User: The target is a bacterial DNA-binding response regulator: MLKKEMDGLEYQNLKINPLEQTVYYFGEEIPLTNREFQLLYLLLKYQGQVFSKRQIYEQITEDGERVDYHTVEITISRIRKKLEAYSGRTDFIITIRGRGYKFRK
The starting nanobody, numbered sequentially along its chain, is: QVQLQESGGGLVQPGGSLRLSCAASGSTSSIRLMGWYRQPPGKQREWVATIFSSGRTIYADSVKGRFAISRDNAKNTVYLQMNDLKPEDTAVYYCNAYTRGSESWGQGTQVTVSS

A model of the two together, with the target as the first chain:
Amino acid sequence: MLKKEMDGLEYQNLKINPLEQTVYYFGEEIPLTNREFQLLYLLLKYQGQVFSKRQIYEQITEDGERVDYHTVEITISRIRKKLEAYSGRTDFIITIRGRGYKFRK
Amino acid sequence: QVQLQESGGGLVQPGGSLRLSCAASGSTSSIRLMGWYRQPPGKQREWVATIFSSGRTIYADSVKGRFAISRDNAKNTVYLQMNDLKPEDTAVYYCNAYTRGSESWGQGTQVTVSS
Repeated sequence: MLKKEMDGLEYQNLKINPLEQTVYYFGEEIPLTNREFQLLYLLLKYQGQVFSKRQIYEQITEDGERVDYHTVEITISRIRKKLEAYSGRTDFIITIRGRGYKFRK
Repeated sequence: QVQLQESGGGLVQPGGSLRLSCAASGSTSSIRLMGWYRQPPGKQREWVATIFSSGRTIYADSVKGRFAISRDNAKNTVYLQMNDLKPEDTAVYYCNAYTRGSESWGQGTQVTVSS
């Protein structure tokens, strides 16, 4: 899985480098775990698309890995806390009540 | 592995000033940023300000121009200078530190701005 799907993503001053698994905001690296990175990358890659917890789970877990769906909620919470600490913003990942999560437009 | 202790809270009149302190101990060389959060009565915690290891600072809109975050590296202490205080600044103020992959919180210090 190399090609264009691994190209960098950018939203305003949030920059994601999937090959290095790094995220920057205004040049400050936001250290993420592998799971946090993959979740953030998924949402930004499909900006504006709503993903359910199950869809996120299926996209960010490896074959044979068995984790609780609550891991998705915990991972989202950790990403939000880090984005707030590094950017002062809480509006990157939006909860769509009863449906799931998306990266804002 | 990082312990944080806030101090400097208290009761102040509107328009007054306070300086909060947050002393860090333990594995302080691993800290990437420190910040201040506050929890107003009956409300959720909200972010106030961040200072990065580079020295760069960012602020919530509600406090820009009134609050200043700074750091004394020799003392491993971060300060929040709060000027022109308003009743809406009443909250428990928490210090926070992020390392690579973890976070630490202080116990909080009460700030009350009463007319």
All structures and binding changes here are computational predictions, not measurements.

Would G101S, in the binder's CDR3, strengthen its grip on the target?

Expert: Yes, predicted binding strengthens greatly, and this design becomes the current lead. The starting nanobody has no reliably modelled position on the target. The binder's new S101 makes no consistent contact either, so contacts don't explain the gain. Serine is less flexible than glycine and may steady the loop.

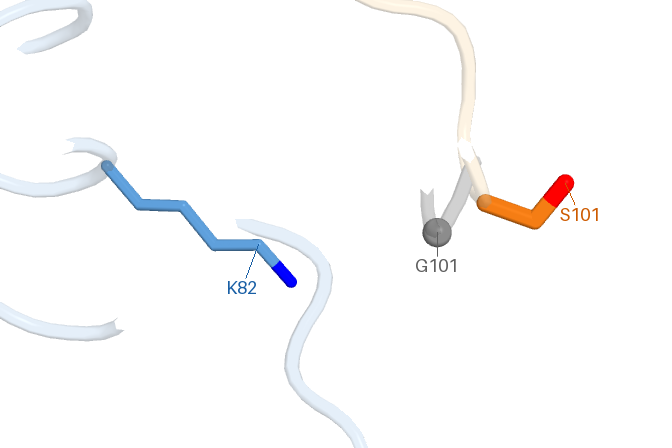
G101S near target K82, with the old side chain in gray, the new one in orange and target residues in blue. These views use one predicted model apiece and draw its polar contacts as dashes; the description keeps to bonds found in a majority of the models.

User: Would Y98W, also in CDR3, make the binder better?

Expert: Probably, yes, and the mutation is carried forward. The binder's Y98 rests against target A85, whereas W98 lies against K81 and K82 on the same helix. Lysines have long hydrocarbon stems beneath their charged tips, and the broader tryptophan ring plausibly covers these well.

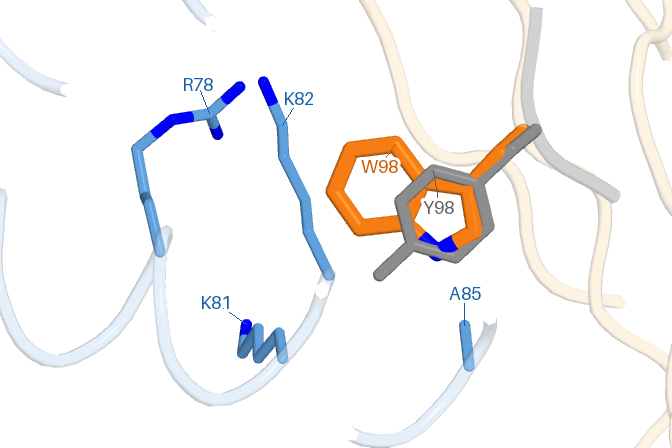
Y98W with target R78, K81, K82 and A85.

User: Is the I58F variant, changed in CDR2, predicted to bind more strongly?

Expert: No, it appears to bind far more weakly than the current lead. The binder's I58 sits against target S87, but with phenylalanine the model finds no dependable arrangement of the complex. A rigid ring may be too bulky for this spot at the helix's end.

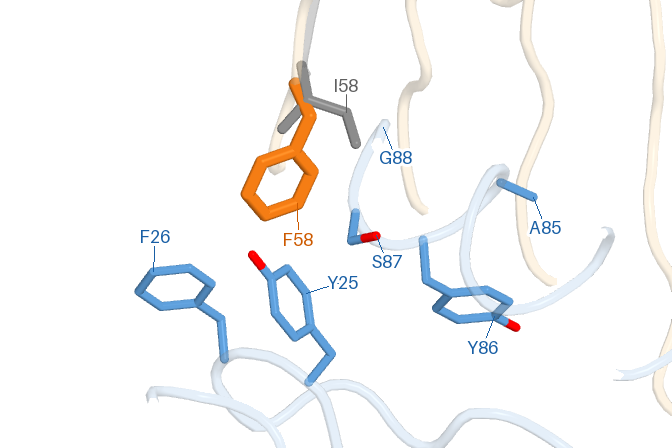
I58F with target Y25, F26 and A85 through G88.

User: Estimate whether F52T, in CDR2, improves, impairs or maintains binding.

Expert: It likely maintains binding, so F52 stays. Both side chains touch target E28 and Y86, and threonine adds a hydrogen bond to E28. Elsewhere, binder W47 and T50 gain contact with target A85 and binder R56 hydrogen-bonds to the Y86 backbone, while binder L33 loses A85 and I58 loses S87. The gains and losses seem to cancel.

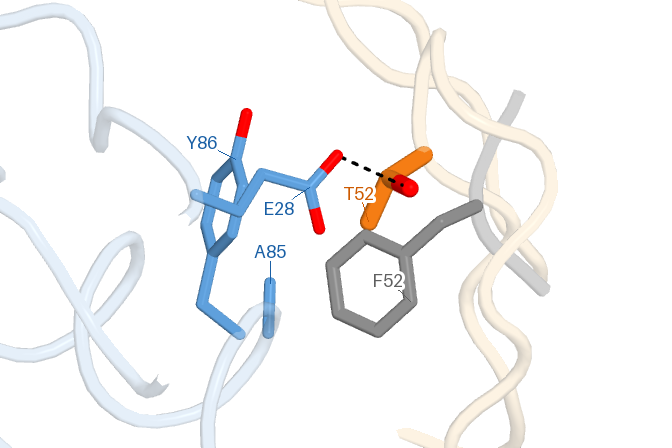
F52T with target E28, A85 and Y86.

User: Would the F52L variant bind better or worse than the current lead?

Expert: Worse, according to the prediction. Leucine still touches target E28 and Y86. Binder T50, S53 and I58 pick up contacts with target A85, E28 and Y86 respectively, while L33 loses A85. These shifts don't clearly explain the decline, though leucine offers neither phenylalanine's aromatic face nor threonine's hydroxyl.

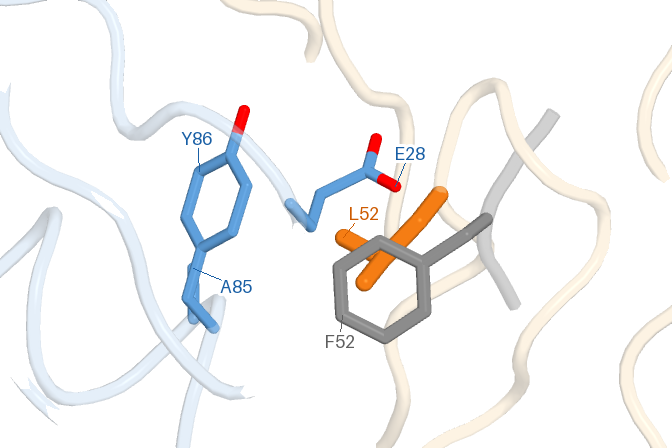
F52L with target E28, A85 and Y86.

User: Would R32Y, in CDR1, tighten the binder's hold?

Expert: No, the modelled hold weakens. The binder's R32 forms a salt bridge with target E29 and leans on P31. Tyrosine keeps P31 and adds Y86, but has no charge to pair with E29, and binder R100 loses its own bridge to that glutamate too. The extra packing apparently cannot make up for both.

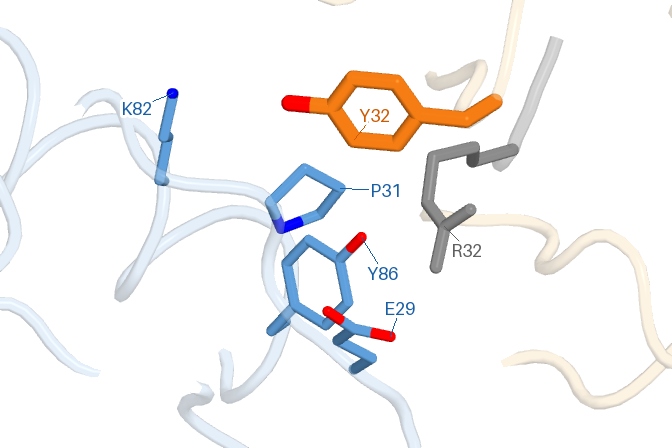
R32Y with target E29, P31, K82 and Y86.

User: Would W98L improve the binder?

Expert: Probably not; it looks far worse. The binder's W98 covers target K81 and K82, and with leucine there is no trustworthy predicted complex. Since tyrosine also falls short of tryptophan, this site seems to favor a broad aromatic surface, beyond simple hydrophobicity.

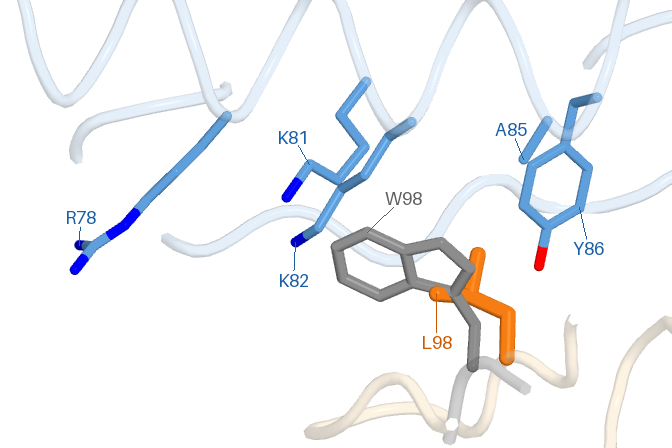
W98L with target R78, K81, K82, A85 and Y86.

User: Is the I58Y variant predicted to bind more strongly?

Expert: No, it appears to bind far more weakly. In place of isoleucine's contact with target S87, the model gives no clear placement of the binder at all. Phenylalanine has the same effect, which suggests that the ring is the problem, with or without a hydroxyl.

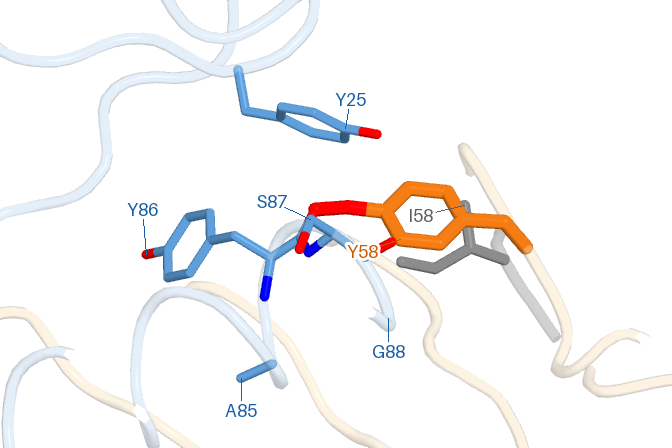
I58Y with target Y25 and A85 through G88.

User: Estimate whether R56I, in CDR2, improves, impairs or maintains binding.

Expert: It likely impairs binding severely. The binder's R56 only grazes target Y25, F26 and E28. Isoleucine brushes E28 alone, while binder W98 gains contact with target A85. Such light contacts hardly explain so large a drop, but losing a positive charge near the acidic E28 may matter.

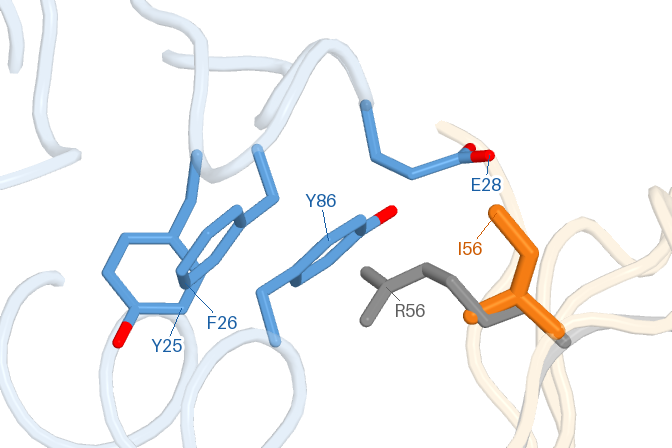
R56I with target Y25, F26, E28 and Y86.

User: Would the L33F variant, changed in CDR1, bind better or worse than the current lead?

Expert: Better, in the model, so it becomes the current lead, retaining G101S/Y98W. The binder's L33 touches target A85 and Y86, and phenylalanine keeps both while reaching P31 in a neighboring loop. Binder T50, R56 and I58 also settle against target A85, E28 and Y86 respectively. The ring seems to fill a hydrophobic patch between helix and loop, helping CDR2 to seat.

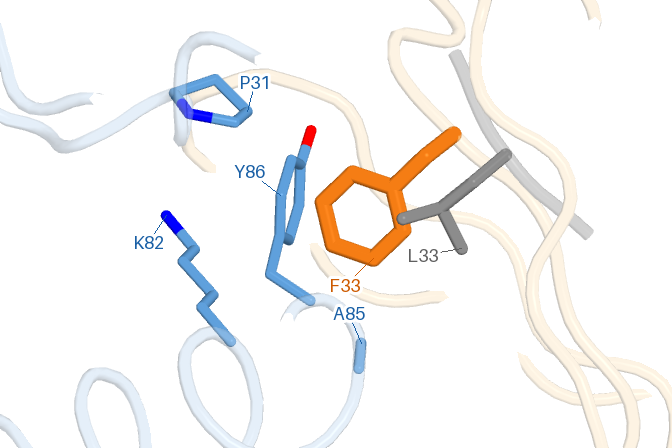
L33F with target P31, K82, A85 and Y86.

User: Would F33W strengthen the grip?

Expert: No, the predicted grip weakens sharply. Tryptophan keeps phenylalanine's contacts with target P31, A85 and Y86 and adds K82, but binder R100 loses its salt bridge to target E29. The larger ring may crowd the site and disturb that pairing, so touching more residues need not mean a better fit.

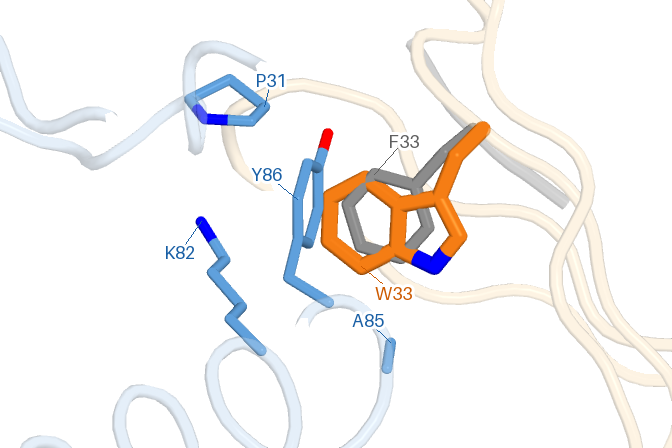
F33W with target P31, K82, A85 and Y86.

User: Would T50Y, in CDR2, make the binder better?

Expert: Probably not; it looks much worse. The binder's T50 nestles against target A85 and hydrogen-bonds to its backbone. With tyrosine, the model cannot place the binder with confidence. Tyrosine has a hydroxyl too, but at the far end of a ring that probably doesn't fit so close to the helix.

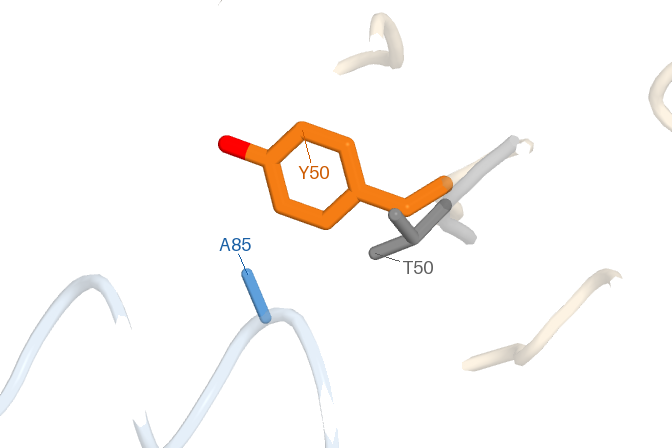
T50Y with target A85.

User: Is the T99R variant, changed in CDR3, predicted to bind more strongly?

Expert: No, it appears to bind more weakly. The binder's T99 just skims target K82, and arginine finds no lasting partner. The contacts leave the loss unexplained, though another positive charge near a lysine-bearing helix could be unfavorable.

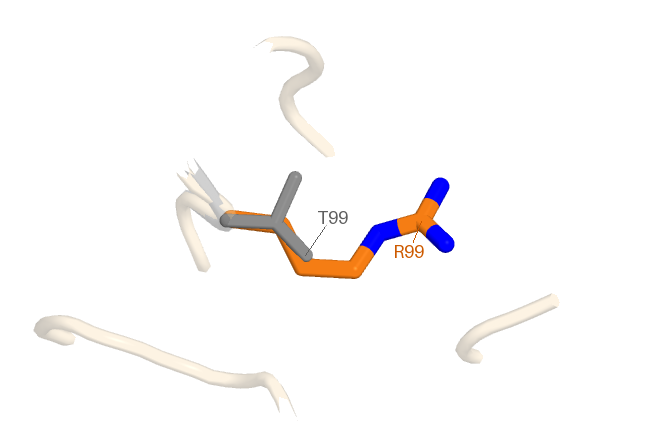
T99R, with no target residue close enough to be drawn.

User: Estimate whether F33T improves, impairs or maintains binding.

Expert: It likely impairs binding greatly. The binder's F33 spans target P31, A85 and Y86, whereas the threonine variant yields no reliable binding arrangement. A short, polar side chain presumably leaves that patch unfilled.

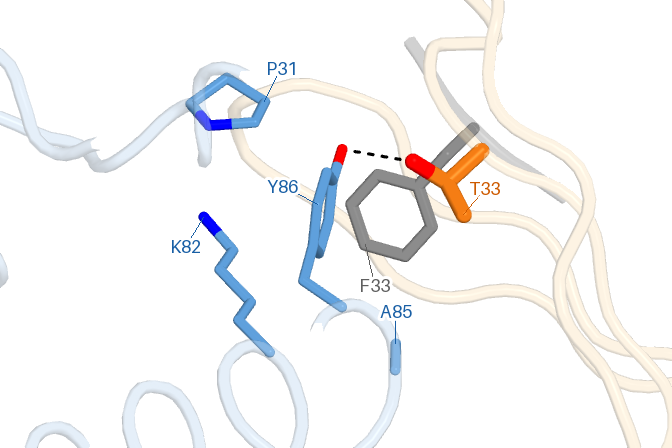
F33T with target P31, K82, A85 and Y86.

User: Would the F33R variant bind better or worse than the current lead?

Expert: Far worse, by prediction. Of phenylalanine's three target partners, arginine keeps only Y86, and the binder shifts position. Its W98 gains target P31, but R32 loses P31, T50 loses A85 and R56 no longer rests against E28. A flexible, charged side chain seems a poor substitute for a ring on this largely nonpolar surface.

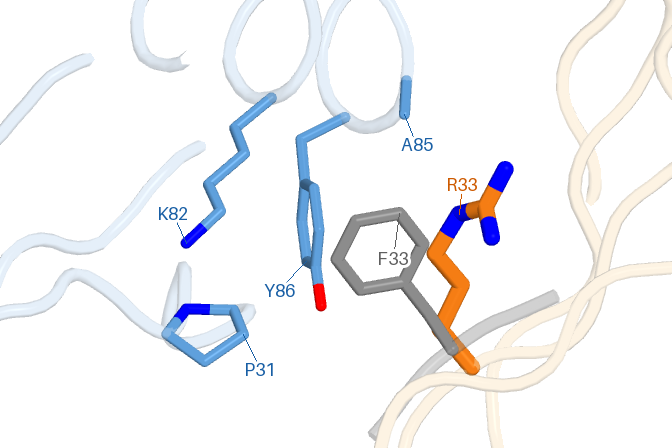
F33R with target P31, K82, A85 and Y86.

User: Would T50V strengthen the binder's hold on the target?

Expert: No, the computed hold is much weaker. Valine is nearly threonine's shape and still touches target A85, but it cannot hydrogen-bond to that residue's backbone. Binder I58 also loses target Y86. Together with T50Y, this suggests the position needs both small size and a well-placed hydroxyl.

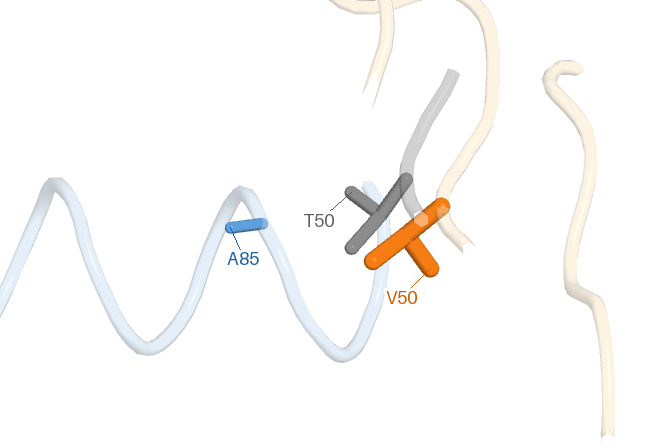
T50V with target A85.

User: Would R56E make the binder better?

Expert: Probably not; it looks far worse. In the current lead, the binder's R56 lies against target E28, forms a salt bridge with it and hydrogen-bonds to the backbone of F26. With glutamate, no convincing complex emerges. The reversed charge probably repels E28, and the earlier drop with isoleucine also fits a need for positive charge here.

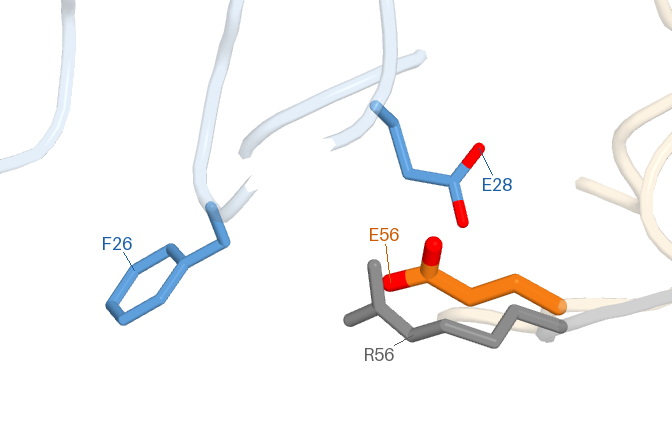
R56E, laid onto the earlier design's pose, with target F26 and E28.

User: With F33 now in place, is the F52T variant predicted to bind more strongly?

Expert: No, it appears comparable, so the current lead keeps F52. Threonine again preserves the contacts with target E28 and Y86 and hydrogen-bonds to E28. Binder F33 gains target K82, and binder R56 bonds to the Y86 backbone. These additions may simply offset the loss of the ring's surface.

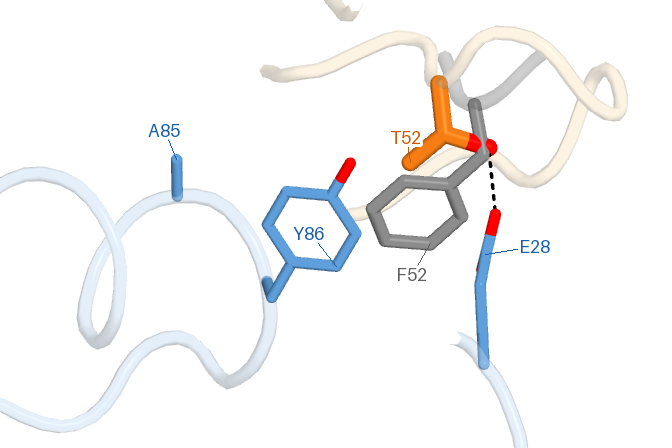
F52T in the design carrying F33, with target E28, A85 and Y86.

User: Which design is best overall?

Expert: The L33F/Y98W/G101S design, which has a confidently modelled interface and is predicted to bind far better than the starting nanobody.
Its sequence is: QVQLQESGGGLVQPGGSLRLSCAASGSTSSIRFMGWYRQPPGKQREWVATIFSSGRTIYADSVKGRFAISRDNAKNTVYLQMNDLKPEDTAVYYCNAWTRSSESWGQGTQVTVSS

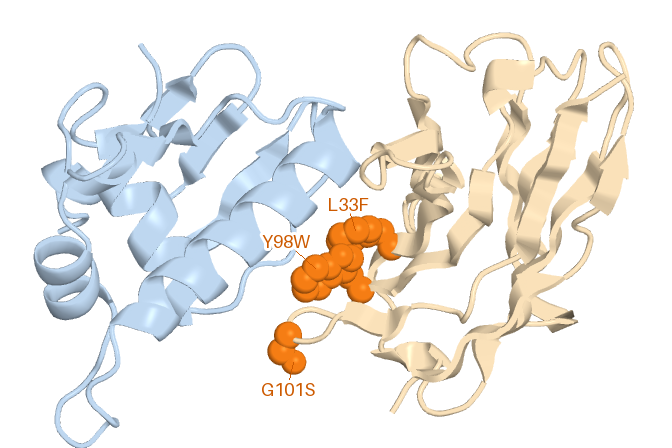
The whole final complex, with the target in pale blue, the binder in pale orange and side chains that differ from the start as orange spheres.

User: What does this target want from a binder?

Expert: The predictions favor close packing along the target helix from R78 to S87, with positive charges facing the acidic loop beside it. Binder position 33 does best with phenylalanine, spanning target P31, A85 and Y86. Position 98 does best with tryptophan, covering target R78, K81 and K82. Position 50 favors threonine, small and able to bond to the A85 backbone, and position 58 favors isoleucine over an aromatic ring, next to Y86. Position 52 accepts phenylalanine or threonine.

Around that core, the model favors binder R32 for pairing with target E29 and R56 for pairing with E28. Serine is preferred to glycine at binder position 101, whose backbone bonds to target R78 in the final complex. Other modelled contacts are not tested by mutation: binder R100 pairs with target E29 and bonds to L32 and K82, E103 pairs with K81, S54 bonds to E28, and framework W47 rests on E84 and G88.

The predictions argue against aromatic rings at binder positions 50 and 58, valine at 50, leucine at 52 or 98, arginine at 99, and an oversized, small polar or charged residue at 33. They also disfavor changes that remove positive charge from beside target E28 and E29, even when new packing comes in exchange.